The target is the UPF0098 protein from Lactobacillales.

Target sequence: MARDPLETLPSVPQFNVEATDVNPDQTFSLPQYSGRMGIQGGKDESPAIRFSNVPEETKSLVVQIYDPDAPTAGGYWHWTVINLPKDAEELGADTGNPDQNKLPGKAKNMLNDAGFAGYIGAAPPQGEKHRYFVIVSALNIDDLNLDENTTPNTINFQFNSHIIGRAVTIIEGSN

Starting binder, a 69-residue minibinder: SAYLRREAQNFVDAGLYMIKVAEPAEGEGKEAAKELLRPHMARYQRNMRKELPGAFDELMRKYNAFQRQ

Structure prediction before any mutation:
Amino acid sequence: MARDPLETLPSVPQFNVEATDVNPDQTFSLPQYSGRMGIQGGKDESPAIRFSNVPEETKSLVVQIYDPDAPTAGGYWHWTVINLPKDAEELGADTGNPDQNKLPGKAKNMLNDAGFAGYIGAAPPQGEKHRYFVIVSALNIDDLNLDENTTPNTINFQFNSHIIGRAVTIIEGSN
Amino acid sequence: SAYLRREAQNFVDAGLYMIKVAEPAEGEGKEAAKELLRPHMARYQRNMRKELPGAFDELMRKYNAFQRQ
Repeated sequence: MARDPLETLPSVPQFNVEATDVNPDQTFSLPQYSGRMGIQGGKDESPAIRFSNVPEETKSLVVQIYDPDAPTAGGYWHWTVINLPKDAEELGADTGNPDQNKLPGKAKNMLNDAGFAGYIGAAPPQGEKHRYFVIVSALNIDDLNLDENTTPNTINFQFNSHIIGRAVTIIEGSN
Repeated sequence: SAYLRREAQNFVDAGLYMIKVAEPAEGEGKEAAKELLRPHMARYQRNMRKELPGAFDELMRKYNAFQRQ
């Protein structure tokens, strides 16, 4: 049975999220794959993410990209942005770039499962097709104040009790 | 030490996964993957290995083989 990362999470109000620069069939465009993991044509460029109908009481957002189909015990966290201000209606393309600060306000890129702060591109092994969950969590606090070395699983643990809304979309990656 | 065992498993799994993705790469892509794996392996902690010694030994073996390609 395929892993469902939402199955055990508390039910909260849903809002809307869209990855606006993926292919029309809801697959990653080539630059959004991981060149760092050796996928030809990959540039590790994060997709543009837009959200709407965010809960009124929201003080900050967390944006994440997660592969539950990776051959790892806990899946693979490709990207986590914390402290995104409510009035940021989107993250532009390549805002997960570790070499540039394109994030608004107190927002920052956190460690991914490759061990750096930023986006590591879609990376299904050759011949595989994986689901990449884009998960946006609306929080009732405005600053998680997390240490820069906080691992992805610890980040999730730290914000779970603050979630007041969630938006999810799925992008497919294949190699 | 359930927390440390989970972190050790995540570390080993992530390393093996990245090697699996990168195995068919050639040229610049393979070199990029070698450079990605090097700092991952540098985050190794001795107490993590104590939790999963066989799995760590397998990871190190595959890492060394991949780096020689």

Every structure and binding outcome here was computed, and none was measured in an experiment.

## Mutant 1: positions 20 and 43

The variant with K to Q at position 20 and R to K at position 43 was predicted to bind about as well as the starting design, which remained the reference. On the binder's first helix, neutral Q20 kept lysine's contact with target P125 but gave up its salt bridge to E128. On the second helix, K43 gained a hydrogen bond to the backbone of target G115, perhaps offsetting that loss.

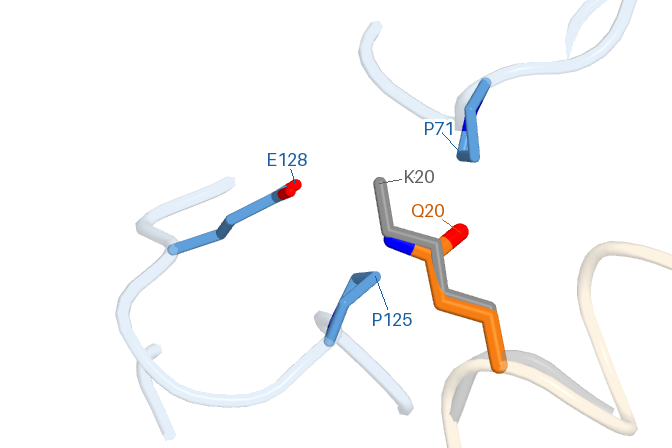
K to Q at position 20 near target P71, P125 and E128, with the old side chain gray, the new one orange and target residues blue. Each close-up shows one of several predicted models, with close polar atoms joined by dashes; the description keeps to bonds found in a majority of the models.

## Mutant 2: positions 25 and 29

The predicted effect of A to S at position 25 and G to D at position 29 was neutral, so neither was kept. In the binder's loop, serine rested against target G38 just as alanine had. D29, on the second helix, firmed up a faint contact with G38, to no apparent benefit.

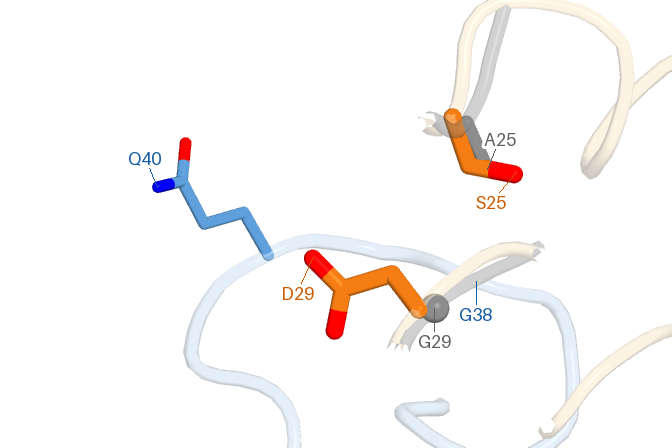
The swaps at positions 25 and 29, with target G38 and Q40.

## Mutant 3: positions 13 and 33

With D to S at position 13 and A to G at position 33, predicted affinity improved, and this mutant became the reference. S13, on the first helix, preserved aspartate's contact with target T72 and its hydrogen bond to the backbone of A73. G33, on the second, kept a backbone-to-backbone hydrogen bond with target R36 but lost alanine's contact with M37. These contacts do not explain the gain.

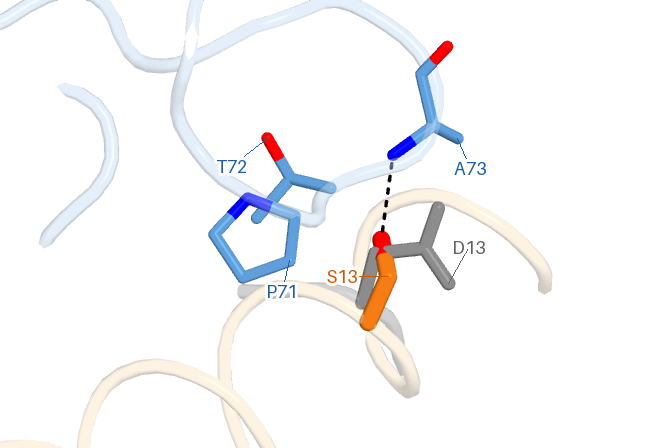
D to S at position 13, with target P71, T72 and A73.

## Mutant 4: positions 9 and 36

Swapping Q to I at position 9 and L to M at position 36 was a predicted step back, and both were dropped. Position 9 only grazed target A73 either way. On the second helix, L36 had nestled against target R36, M37 and I120, whereas methionine missed I120. Binder Y17 also lost touch with target A123. Branched leucine may fill this spot better than a flexible, straight chain.

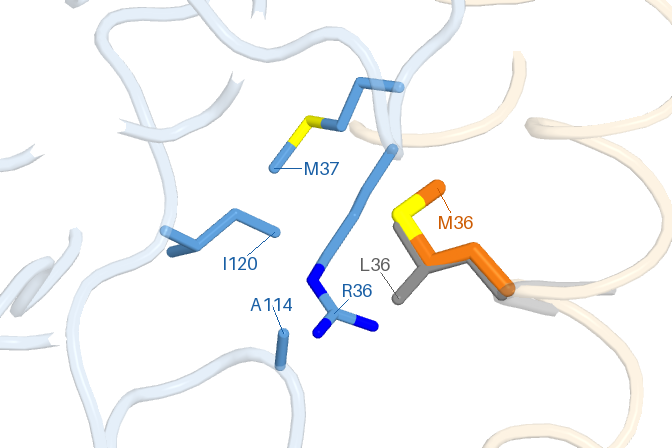
L to M at position 36, with target R36, M37, A114 and I120.

## Mutant 5: positions 24 and 29

The variant with P to F at position 24 and G to Q at position 29 was predicted to bind worse and was set aside. F24 met target Q126 as proline had, and Q29 reached target G38 and Q40, so lost contacts were not the evident cause. Proline restrains a backbone and glycine permits unusual angles, so either swap might have disturbed the turn between the binder's helices.

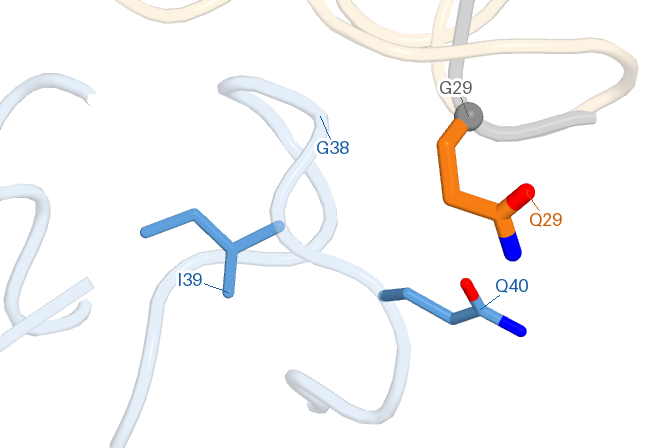
G to Q at position 29, with target G38, I39 and Q40.

## Mutant 6: positions 17 and 32

The modelled effect of Y to M at position 17 and A to F at position 32 was severely detrimental, and the reference stood. The mutant could not be placed reliably on the target. Binder Y17 had lain among target M37, A70, P71, T72, Y76, A123 and P125, hydrogen bonding to the backbone of A123. Methionine has neither tyrosine's ring nor its hydroxyl, though bulky F32 might also have crowded target R36, which alanine had touched.

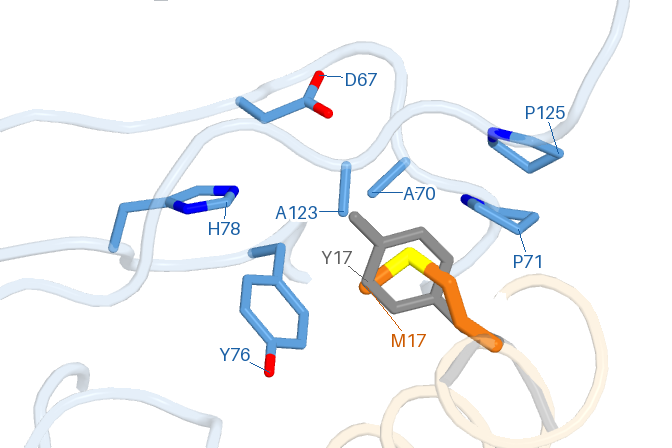
Y to M at position 17, with target residues including P71, Y76, A123 and P125.

## Mutant 7: positions 14 and 36

With A to M at position 14 and L to N at position 36, predicted affinity fell sharply, and both swaps were discarded. No dependable pose emerged. Binder A14 had sat just beside target T72, Y76 and D113, possibly with no room for methionine. Polar asparagine also seems a poor substitute for leucine against the target's greasy M37 and I120.

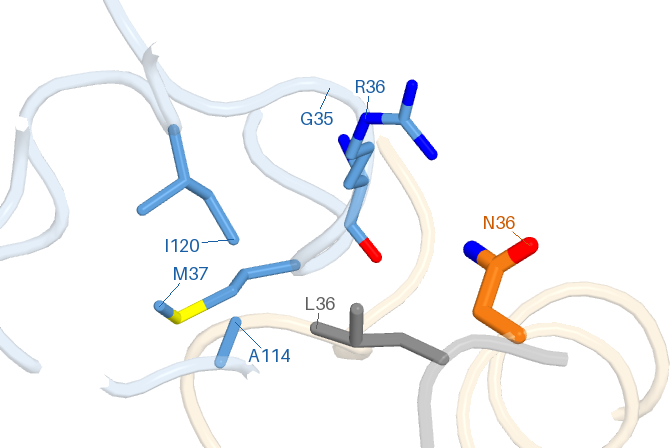
L to N at position 36, overlaid on the reference pose, with target R36, M37, A114 and I120.

## Mutant 8: positions 17 and 24

Swapping Y to Q at position 17 and P to M at position 24 brought a large predicted regression, leaving the reference unchanged. The binder's placement was again uncertain. Glutamine can hydrogen bond, but it lacks a flat ring to lay against target P71 and Y76. Losing the loop proline next to target Q126 may have contributed too.

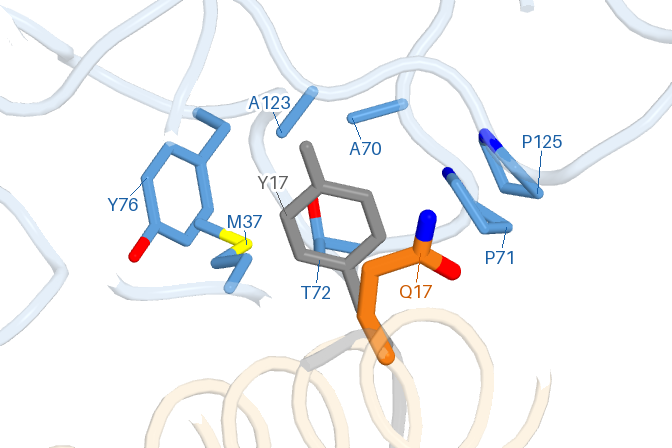
Y to Q at position 17, overlaid on the reference pose, with target residues including P71, Y76 and A123.

## Mutant 9: positions 13 and 17

The variant with S to I at position 13 and Y to W at position 17 was predicted to bind far worse and was dropped. It had no trustworthy pose. Tryptophan is aromatic but larger than tyrosine and has no hydroxyl, so it may not fit the same niche. Isoleucine, meanwhile, has no polar group to offer the backbone of target A73. Either could have been responsible.

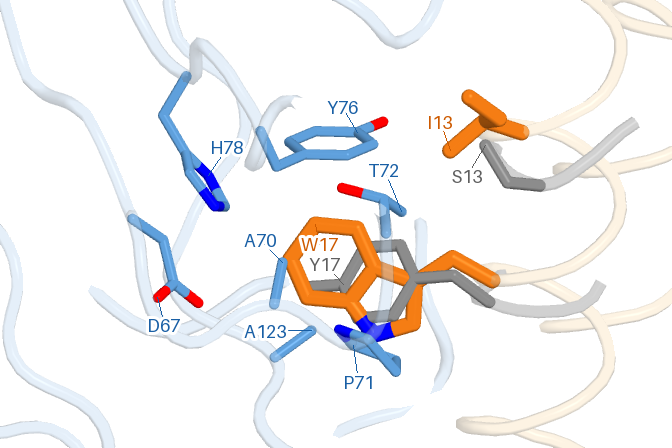
The swaps at positions 13 and 17, with target residues including P71, T72, Y76 and A123.

## Mutant 10: positions 13 and 40

The predicted effect of S to D at position 13 and H to F at position 40 was favorable, making this the new reference. The restored D13 met target T72 and A73 just as serine had. On the second helix, H40 had made no consistent contact, but F40 settled against target A114, a plausible partner for a nonpolar ring. Farther away, binder Y3 and E7 gained hydrogen bonds to target T154 and T151, respectively. The new contacts make F40 an appealing explanation, but it was not tested alone.

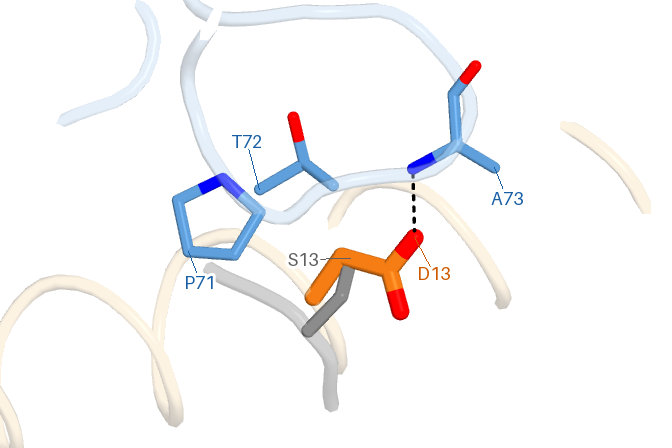
S to D at position 13, with target P71, T72 and A73.

## Mutant 11: positions 26 and 33

With E to S at position 26 and G to A at position 33, predicted affinity held steady, and the reference stayed. Loop position 26 had no lasting hold on the target in either form. A33 kept the backbone bond to target R36 and added contact with M37, while binder Y17 and A32 slipped away from target A123 and R36, respectively.

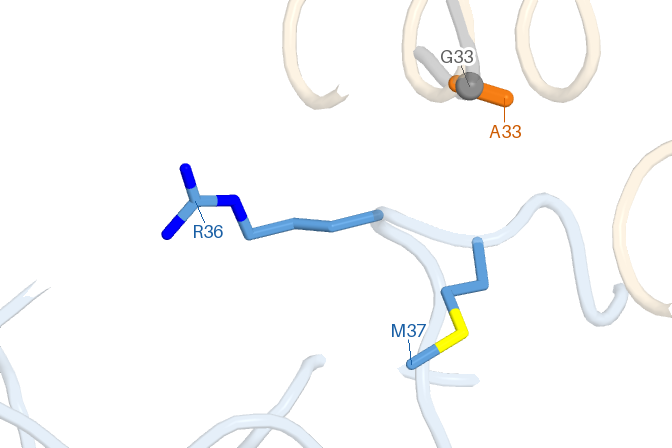
G to A at position 33, with target R36 and M37.

## Mutant 12: positions 29 and 43

Swapping G to D at position 29 and R to K at position 43 made no real predicted difference, so neither was adopted. D29 reached target G38 and Q40. K43 traded arginine's contact with target L111 for a hydrogen bond to the G115 backbone. Elsewhere, the bond from binder Y3 to target T154 disappeared, as did the contact of binder A14 with target Y76.

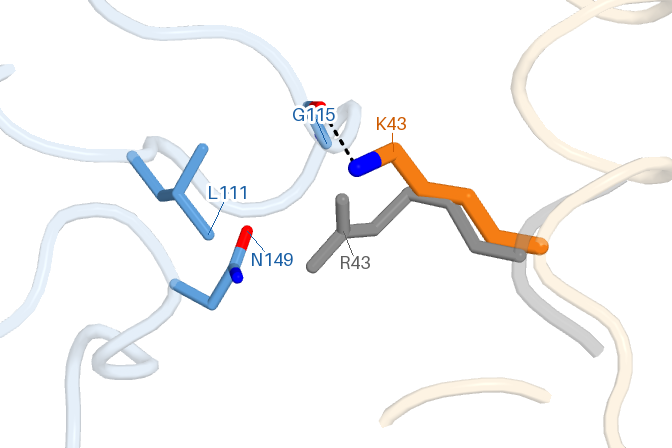
R to K at position 43, with target L111, G115 and N149.

## Mutant 13: positions 13 and 40

The variant with D to N at position 13 and F to M at position 40 was predicted to bind much worse and was not kept. N13 still touched target T72 but lost the hydrogen bond to A73, and M40 only skimmed target D113 and A114. Binder Y17 also came away from target T72. Uncharged serine had worked at position 13, so the missing bond or the missing ring at 40 seems a likelier cause than charge alone.

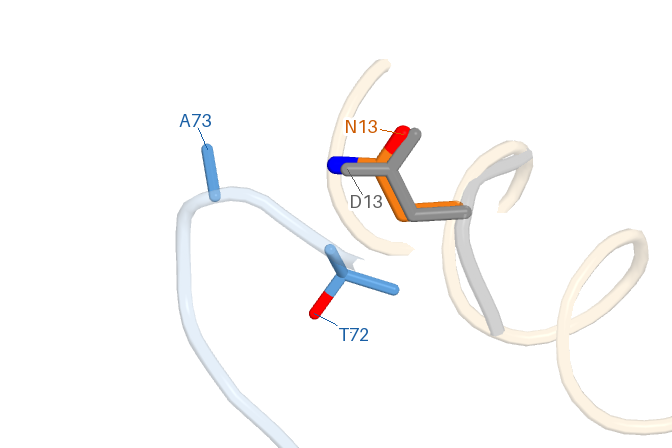
D to N at position 13, with target T72 and A73.

## Mutant 14: positions 29 and 33

The modelled effect of G to D at position 29 and G to A at position 33 was neutral, and both glycines stayed. D29 leaned on target G38 and A33 on target M37. Position 33 lost its backbone bond to target R36, however, and binder A32 lost contact with that arginine. The gains and losses may have cancelled.

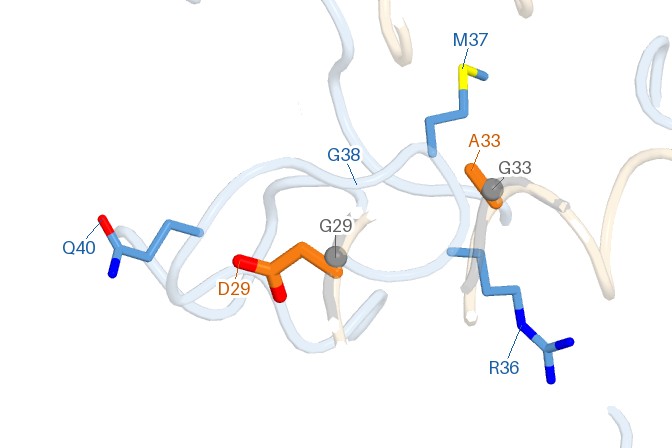
The swaps at positions 29 and 33, with target R36, M37, G38 and Q40.

## Mutant 15: positions 33 and 43

With G to A at position 33 and R to K at position 43, predicted affinity matched the reference, which was retained. A33 touched target M37 and this time kept the bond to R36, while K43 again exchanged target L111 for a bond to G115. Alanine's repeated neutral showing suggests that glycine was not essential at position 33.

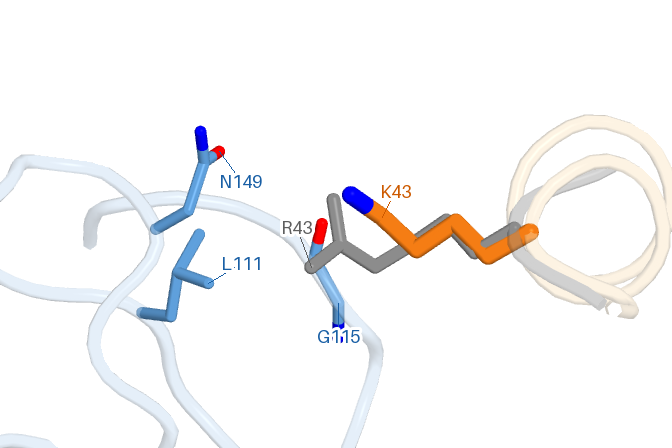
R to K at position 43, with target L111, G115 and N149.

## Mutant 16: positions 20 and 43

Swapping K to Q at position 20 and R to K at position 43, now in the F40 background, produced no predicted change, and neither was carried forward. Q20 again gave up the salt bridge to target E128, and K43 again bonded to the target's G115 backbone. Binder Y3 also lost its bond to target T154. The salt bridge looked dispensable, at least with K43 present.

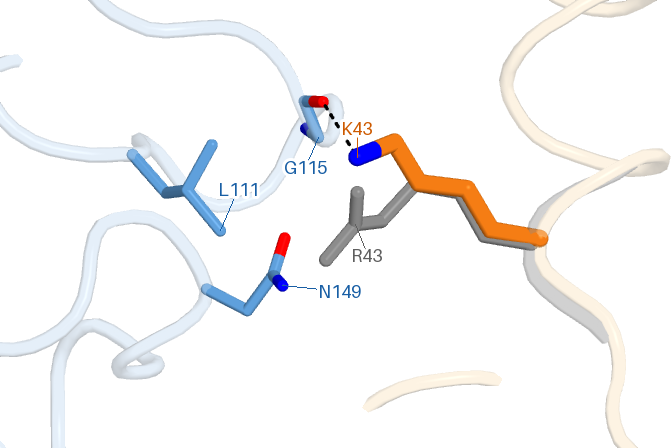
R to K at position 43, with target L111, G115 and N149.

## Mutant 17: positions 22 and 24

The variant with A to V at position 22 and P to D at position 24 showed neither predicted gain nor loss, so the reference stood. On the first helix, the larger V22 made firmer contact with target M37, but binder V21 lost target I39, and binder Y17 lost target T72 and A123. D24, like proline, only brushed target Q126, suggesting that the loop did not strictly need proline.

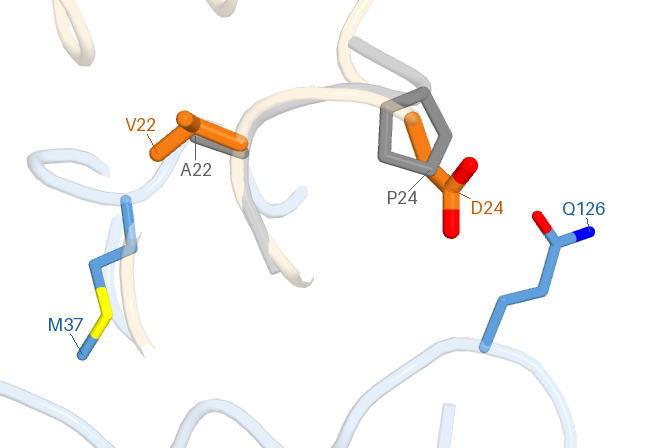
The swaps at positions 22 and 24, with target M37 and Q126.

## What the target wants

The best design was mutant 10, predicted to bind far better than the start and with a confidently modelled interface. Its net swaps were A to G at position 33 and H to F at position 40.

Final sequence: SAYLRREAQNFVDAGLYMIKVAEPAEGEGKEAGKELLRPFMARYQRNMRKELPGAFDELMRKYNAFQRQ

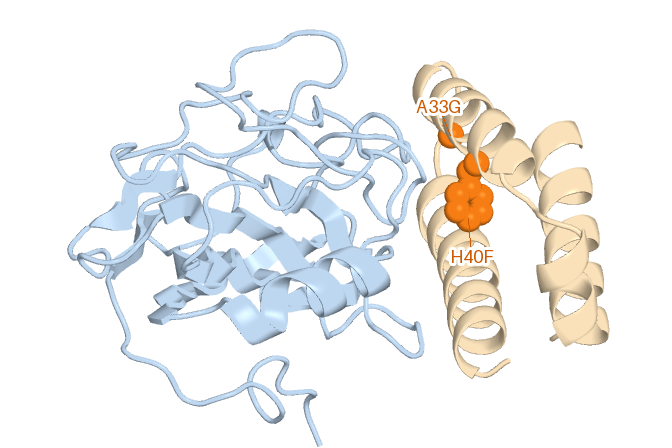
The final complex, with the target pale blue, the binder pale orange and side chains that differ from the start as orange spheres.

On the first helix, the predictions favor tyrosine at position 17, set among target P71, T72, Y76, A123 and P125 and bonded to the A123 backbone. Position 13 suits a small polar side chain that bonds to target A73, as aspartate and serine did. Binder M18 and V21 add nonpolar cover over target M37, while binder Y3 and E7 reach target T154 and T151.

On the second helix, they favor leucine at 36 against target R36, M37, F116 and I120, phenylalanine at 40 over target A114, and glycine or alanine at 33, close to the target's R36 backbone. Arginine and lysine both served at 43.

The predictions argue against replacing binder Y17 or L36, using asparagine or isoleucine at 13, using methionine at 40, or adding bulk at 14, 24 or 32. Because swaps always came in pairs, each warning is an inference. Extra contacts at binder positions 22 and 29 brought no predicted gain.